# Fitting a nanobody to an acyl carrier protein

The surface this nanobody covers, on an acyl carrier protein from Alphaproteobacteria, combines helices and loops, with hydrophobic side chains lying beside charged ones and exposed backbone. All structures and outcomes here are computed, and none has been tested by experiment.

Target sequence: MSCNCIIEFNAAAYIRDRLCATVKHCLGIRVSEVKLGHRLIEDLHCDSIDHVEIAMAIEDRFGIAITDDEAARCSTVADYADLIGDKLKAAFPAAGGAQCAAS

Starting binder: QVQLQESGGGLVQAGGSLRLSCAASGSGFRILAMGWYRQAPGKEREFVAGITSGGLTLYADSVKGRFTISRDNDTVYLQMNSLKPEDTAVYYCAAYVADPETGIPVGHYWGQGTQVTVSS

Predicted starting complex, target first:
Amino acid sequence: MSCNCIIEFNAAAYIRDRLCATVKHCLGIRVSEVKLGHRLIEDLHCDSIDHVEIAMAIEDRFGIAITDDEAARCSTVADYADLIGDKLKAAFPAAGGAQCAAS
Amino acid sequence: QVQLQESGGGLVQAGGSLRLSCAASGSGFRILAMGWYRQAPGKEREFVAGITSGGLTLYADSVKGRFTISRDNDTVYLQMNSLKPEDTAVYYCAAYVADPETGIPVGHYWGQGTQVTVSS
């Protein structure tokens, strides 16, 4: 387990809630709820236009940059949560001092 | 180039408060995120708090509930309440920037730091 996880641990629930709300907002009444385990195509029925809109909304909501290639590799909402976490770690590099909680 | 100027540091008794400011200036960059780091003598620099252009805030566990980060345009603030002697450090402002044309991250810029000293 990486000892950089304090940012990931403290942010994980916040990222999940903010991300799921963002995707729910993009899809509106077409879905009842968005969860990390949902697959964008199979569970949420996103087409290519929906996916572009979702990626742009995530960029705006989190203040990050997502390339087309990065977006194309996200099949589930959880894949986006992981991508967001990676982008936030790049924005706020850990320099030690925070401790990971034992799992 | 982005230039960062911290202010607001000083000497304060334990239990007291300080407010740090960091103004970003320069040309040709879009700021994706700003944050505060600190370094005590003989220790590694550590993350304190950060805020993204989207308004997401992050805190180190050691300061959560006592420190509040906020941002107004290209100025970031750190309100530090209930200060403890272990908060004594040089505090550095950092900005994570992107190319305004492409949006691709360029890297981090750092201030020169401001001393915070908390006496018992």

Numbering runs sequentially along each chain, not by an antibody scheme. Each candidate swaps binder residues in the baseline, the best design so far.

## Leu32 to Gly and Thr52 to Leu

Problem: Leu32 in CDR1 grazes target Gly63. Thr52 in CDR2 hydrogen-bonds to the target's Phe62 backbone and rests against its Phe92. Is the target predicted to be bound less tightly after these swaps?

Solution: Yes, less tightly. Gly32 still grazes Gly63, while Leu52 meets target Leu88 and Phe92. Losing threonine's hydrogen bond may be the cost, though neither swap is tested alone.

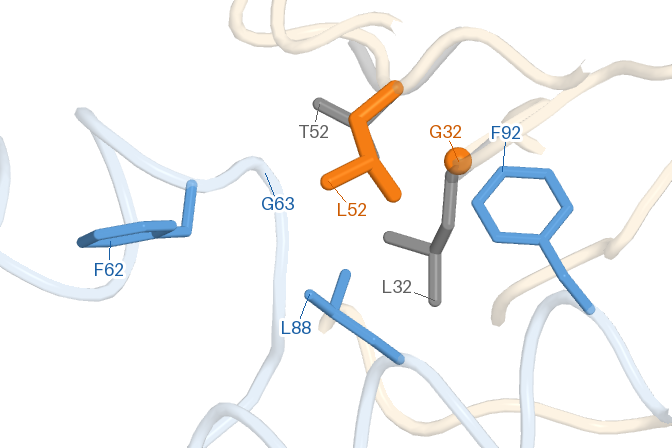
Thr52 to Leu and Leu32 to Gly, with old side chains gray, new ones orange, and target Phe62, Gly63, Leu88 and Phe92 blue. Dashes in these pictures mark polar contacts in a single prediction; only those that persist from model to model count as bonds in the text.

## Thr57 to Lys and Tyr96 to Arg

Problem: Thr57 in CDR2 has no lasting contact, and Tyr96 in CDR3 lies against target Ala90 and Ala91. Is the predicted effect on affinity positive, negative, or null?

Solution: Strongly negative, with no reliable placement of the binder. Charged arginine may be a poor substitute for a ring covering two alanines, but Lys57 could contribute.

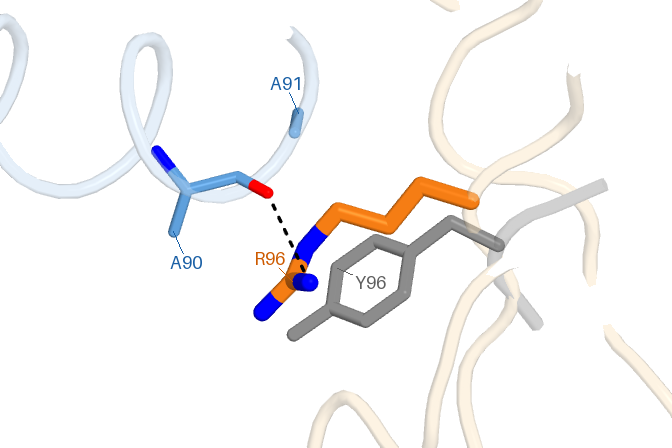
Tyr96 to Arg, beside target Ala90 and Ala91.

## Gly50 to Ile and Leu56 to Phe

Problem: In CDR2, Gly50 brushes target Phe92, and Leu56 nestles among target Tyr14, Arg18 and Leu88. Do these swaps improve the modelled binder?

Solution: It appears not; predicted binding worsens sharply, and the complex becomes uncertain. Two larger residues may crowd the interface.

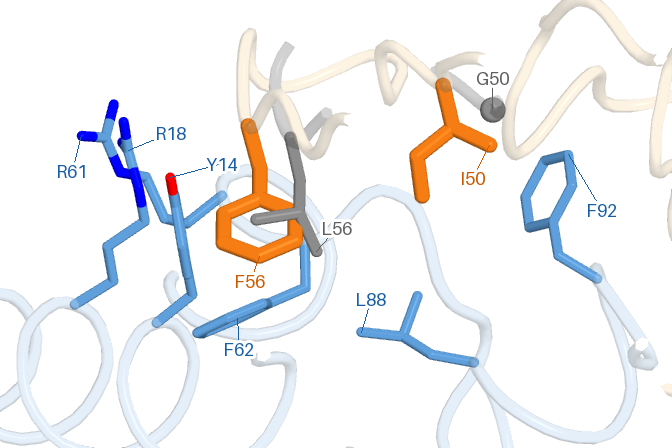
Leu56 to Phe and Gly50 to Ile, near target Tyr14, Arg18, Leu88 and Phe92.

## Leu58 to Phe and Tyr59 to Lys

Problem: In CDR2, Leu58 touches target Phe92, while Tyr59 has no regular partner. Is this change neutral for predicted binding?

Solution: No, it's beneficial, and both swaps enter the baseline. Phe58 contacts target Leu88 as well as Phe92, although binder Leu56 loses Leu88. Lys59 makes no stable contact, so the ring's broader hydrophobic coverage is a plausible, unproven reason.

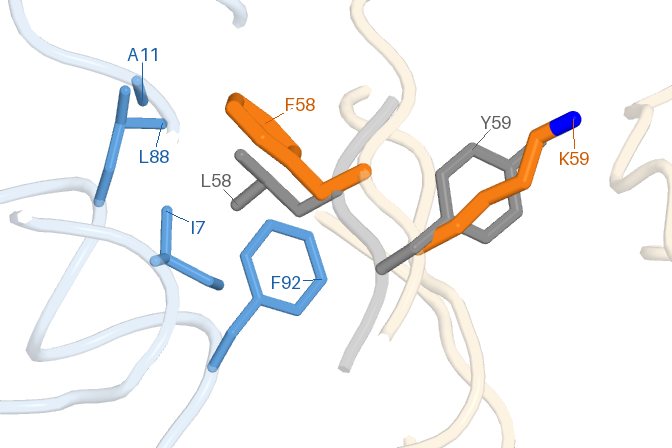
Leu58 to Phe and Tyr59 to Lys, with target Ile7, Ala11, Leu88 and Phe92.

## Gly103 to Lys

Problem: Gly103 in CDR3 only skims target Ala65. Does lysine give better predicted affinity than the baseline has?

Solution: Yes, better predicted affinity, and the swap is kept. Lys103 forms a salt bridge with target Glu59, lies along its Ala65 and hydrogen-bonds to its Ile66 backbone. A long chain with a positive tip seems to reach partners that glycine cannot.

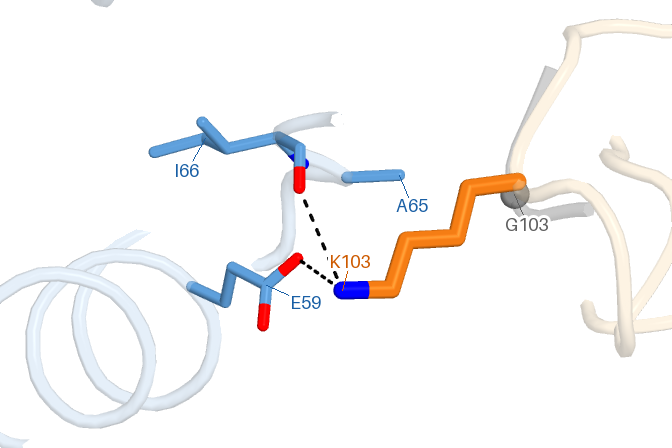
Gly103 to Lys, with target Glu59, Ala65 and Ile66.

## Gly55 to Asp and Val106 to Gly

Problem: Neither Gly55 in CDR2 nor Val106 in CDR3 consistently touches the target. Do these swaps push predicted affinity up or down?

Solution: Up, and both are carried forward. Neither new residue has a steady partner, so the contacts do not explain the gain.

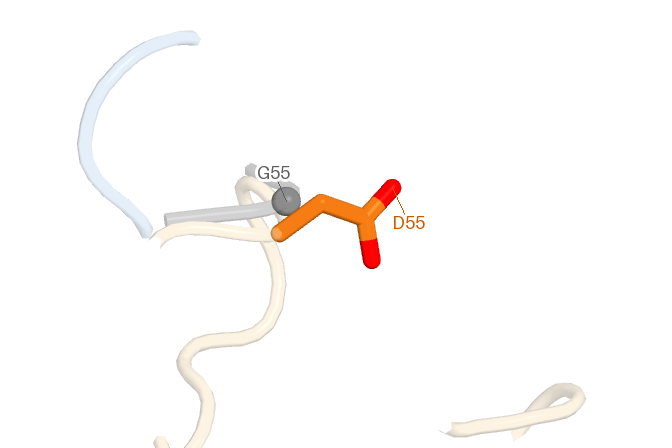
Gly55 to Asp, with no target residue close enough to draw.

## Gly54 to Ile

Problem: The backbone of Gly54 in CDR2 hydrogen-bonds to target Arg18. Should we expect the target to be bound less tightly after this swap?

Solution: Yes, far less tightly in the prediction. Ile54 leans on target Arg61 and Phe62, and the binder shifts. The bond to Arg18 disappears, as do binder Thr52's bond to Phe62 and binder Leu56's contact with Arg18. The loop probably needs glycine's small size or flexibility.

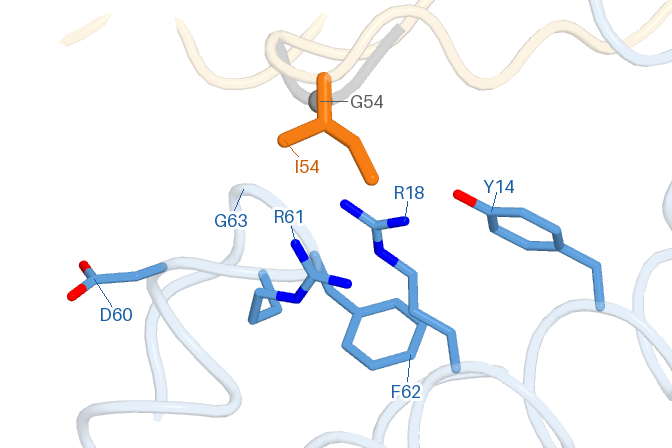
Gly54 to Ile, with the old binder laid onto the new pose near target Arg18, Arg61 and Phe62.

## Ser53 to Asp and Leu56 to Pro

Problem: In CDR2, Ser53 grazes target Gly63, and Leu56 now contacts target Tyr14, Arg18, Phe62 and Leu88. Is the computed effect on affinity positive, negative, or null?

Solution: Negative. Asp53 hardly engages, and Pro56 keeps only Tyr14 and Phe62. The binder moves, its Asp55 gaining a salt bridge with target Arg61 while its Gly54 loses the bond to Arg18. The new polar contacts apparently fail to repay the losses.

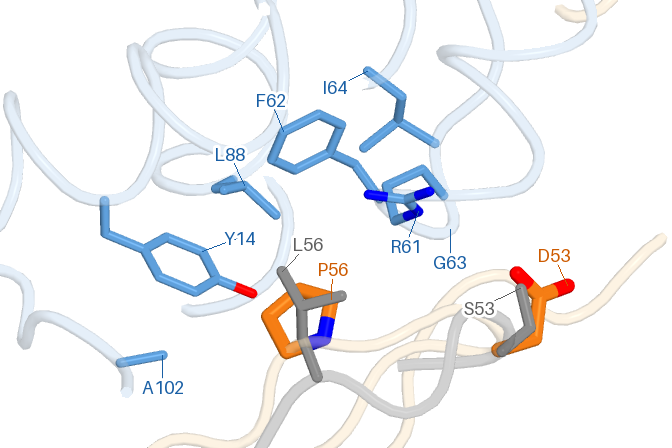
Leu56 to Pro and Ser53 to Asp, near target Tyr14, Arg61, Phe62 and Gly63.

## Lys103 to Arg

Problem: Lys103 in CDR3 pairs with target Glu59, bonds to its Ile66 backbone and touches its Ala65 and Thr67. Does arginine improve the binder?

Solution: It appears not; predicted binding is about the same, and lysine stays. In a shifted pose, Arg103 keeps both polar links and adds a salt bridge with target Asp68, but rests on Ile66 instead of Ala65 and Thr67. Either long, positive side chain seems adequate.

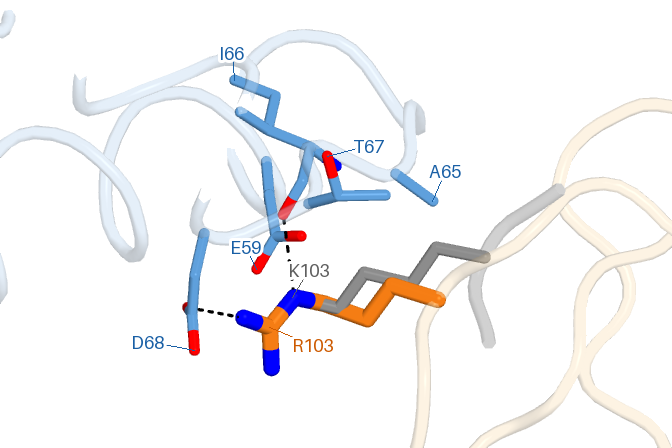
Lys103 to Arg, with target Glu59, Ile66 and Asp68.

## Gly50 to Arg

Problem: Gly50 in CDR2 lies just within reach of target Phe92. Is arginine a neutral change for predicted binding?

Solution: No, it's highly detrimental. Arg50 bonds to the target's Ala91 backbone and presses on Ala91 and Phe92. The binder shifts, its Ala33 and Thr52 lose Phe92, and its Gly54 loses target Arg18. Glycine probably leaves room for the Phe92 ring.

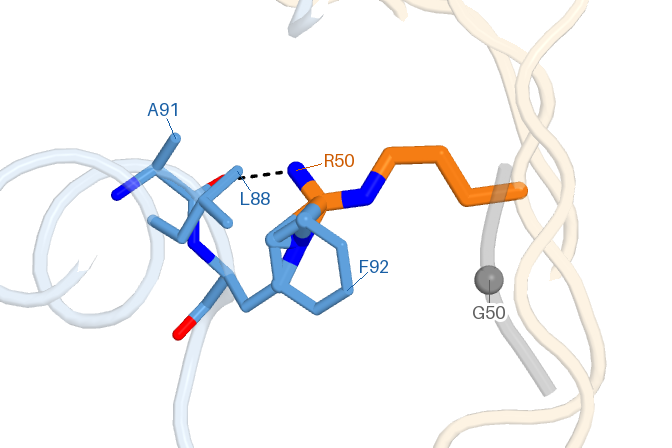
Gly50 to Arg, with target Leu88, Ala91 and Phe92.

## Gly50 to Ile

Problem: Binder Gly50, with its faint contact to target Phe92, now becomes hydrophobic. Does isoleucine alone give better predicted affinity than the baseline has?

Solution: No, poorer predicted affinity. Ile50 touches target Ala91 and Phe92, but the pose moves and binder Ala33 and Thr52 again lose Phe92. This suggests that bulk is a problem even without charge.

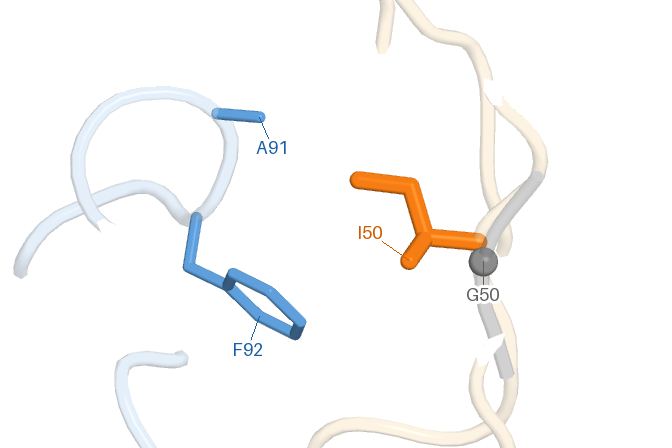
Gly50 to Ile, with target Ala91 and Phe92.

## Ser53 to His and Phe58 to Ile

Problem: In CDR2, Ser53 skims target Gly63, while Phe58 spans target Ile7, Leu88 and Phe92. Would you expect these swaps to push affinity up or down?

Solution: Down, by prediction. His53 stays peripheral. As the binder shifts, Ile58 keeps Phe92 and meets target Gln99 but misses Ile7 and Leu88, perhaps because it lacks the ring's reach.

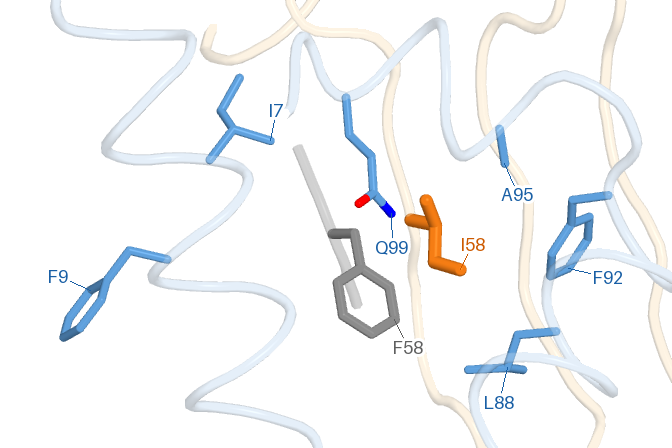
Phe58 to Ile, near target Ile7, Leu88, Phe92 and Gln99.

## Gly50 to Asp and Lys103 to Leu

Problem: Gly50 in CDR2 borders target Phe92, and Lys103 in CDR3 engages target Glu59 and Ala65 through Thr67. Will the modelled target be bound less tightly after these swaps?

Solution: Yes, far less tightly by prediction, and no dependable arrangement emerges. Aspartate would put charge beside a hydrophobic ring, and leucine cannot form a salt bridge. Either or both may be responsible.

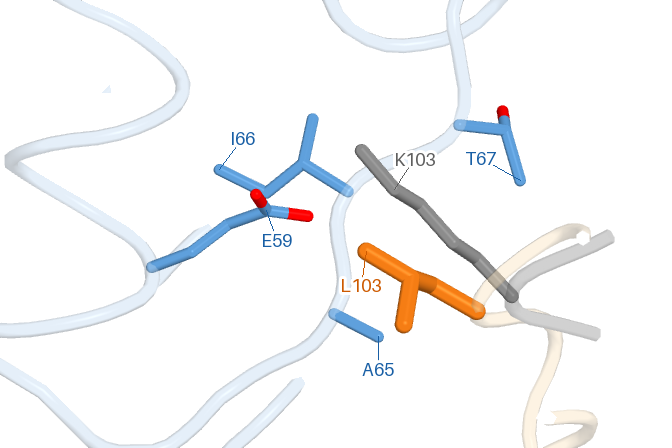
Lys103 to Leu, with the candidate laid onto the baseline's pose beside target Glu59, Ala65, Ile66 and Thr67.

## Ile51 to Phe and Leu56 to Phe

Problem: In CDR2, Ile51 brushes target Phe92, and Leu56 sits among target Tyr14, Arg18, Phe62 and Leu88. Is the predicted effect on affinity positive, negative, or null?

Solution: Negative. Phe51 remains marginal, and Phe56 trades Arg18 for target Ile15. Binder Gly54 and Lys103 lose their hydrogen bonds to target Arg18 and Ile66, respectively, suggesting that the extra bulk disturbs the fit.

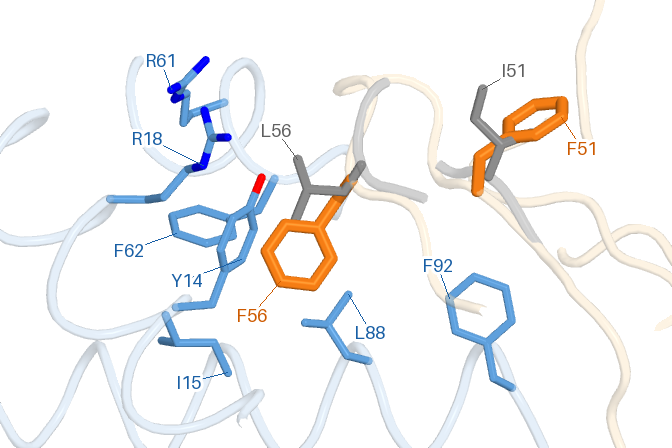
Leu56 to Phe and Ile51 to Phe, near target Tyr14, Ile15, Arg18 and Phe92.

## Gly54 to Tyr and Leu56 to Ala

Problem: Both CDR2 residues engage target Arg18, Gly54 through its backbone and Leu56 while also touching target Tyr14, Phe62 and Leu88. Is the binder improved by these swaps?

Solution: It appears not; predicted binding worsens greatly, and the binder cannot be placed with confidence. Tyrosine may crowd the loop, while alanine may leave a gap.

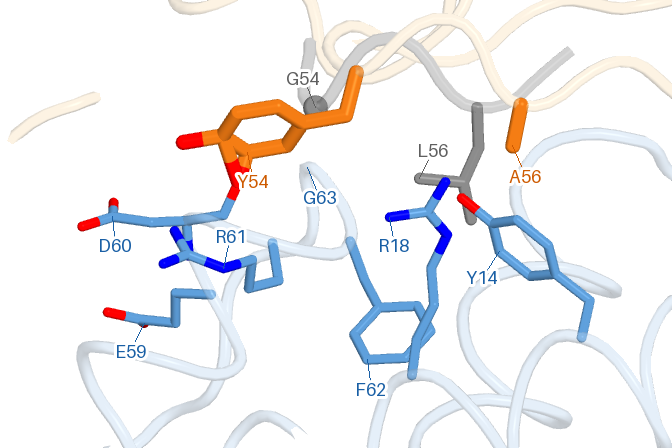
Gly54 to Tyr and Leu56 to Ala, near target Tyr14, Arg18, Arg61 and Phe62.

## Ser53 to His

Problem: Ser53 in CDR2 makes only glancing contact with target Gly63. Is histidine alone a neutral change for predicted binding?

Solution: Yes, about neutral, so serine stays. The pose shifts, but His53 merely brushes target Asp60 and Gly63. This points to Phe58 to Ile as the likely cause of the loss when the two swaps come together.

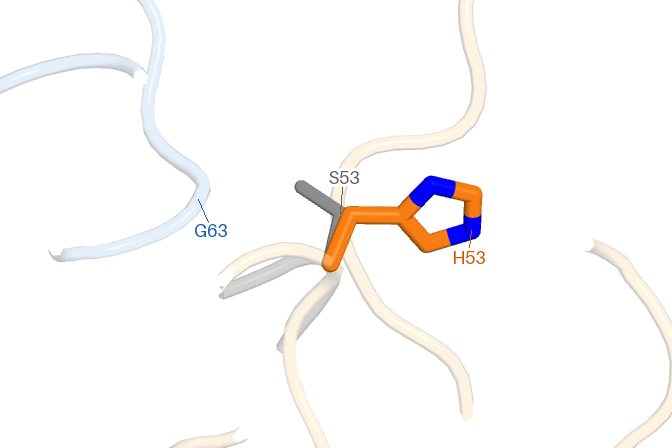
Ser53 to His, beside target Gly63.

## The resulting design

The best design carries Gly55 to Asp, Leu58 to Phe, Tyr59 to Lys, Gly103 to Lys and Val106 to Gly. Its interface is confidently modelled, and its predicted binding is far better than the starting binder's.

Final binder: QVQLQESGGGLVQAGGSLRLSCAASGSGFRILAMGWYRQAPGKEREFVAGITSGDLTFKADSVKGRFTISRDNDTVYLQMNSLKPEDTAVYYCAAYVADPETKIPGGHYWGQGTQVTVSS

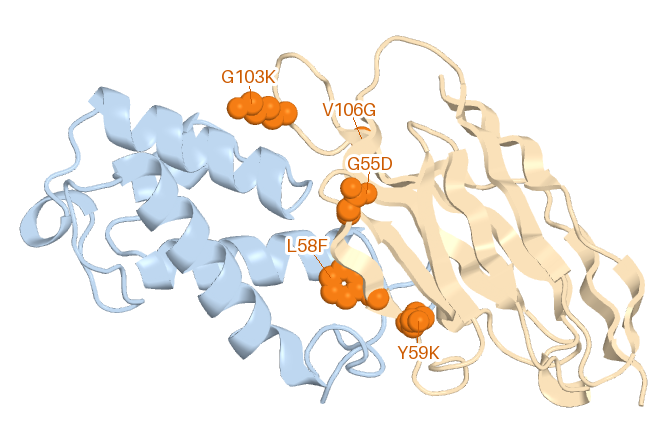
The whole final complex, with the target pale blue, the binder pale orange and side chains that differ from the start as orange spheres.

## What this target wants

The predictions favor a largely hydrophobic pocket around target Phe92, lined by binder Ala33, Phe47, Thr52 and an aromatic residue at 58, with Gly50 leaving room. Nearby, binder Tyr96 covers target Ala90 and Ala91, while binder Tyr37 and His108 hydrogen-bond to the target's backbone.

In CDR2, they favor threonine at 52 to bond with the target's Phe62 backbone, glycine at 54 to meet its Arg18, and a medium-sized hydrophobic leucine at 56. In CDR3, position 103 does well with lysine or arginine facing target Glu59. Binder position 53 tolerates serine or histidine.

The predictions argue against bulk at binder positions 50 and 54, and, less directly, against replacing Thr52, Leu56 or Tyr96. Extra contacts tend not to pay when they displace those already made with target Phe92 and Arg18.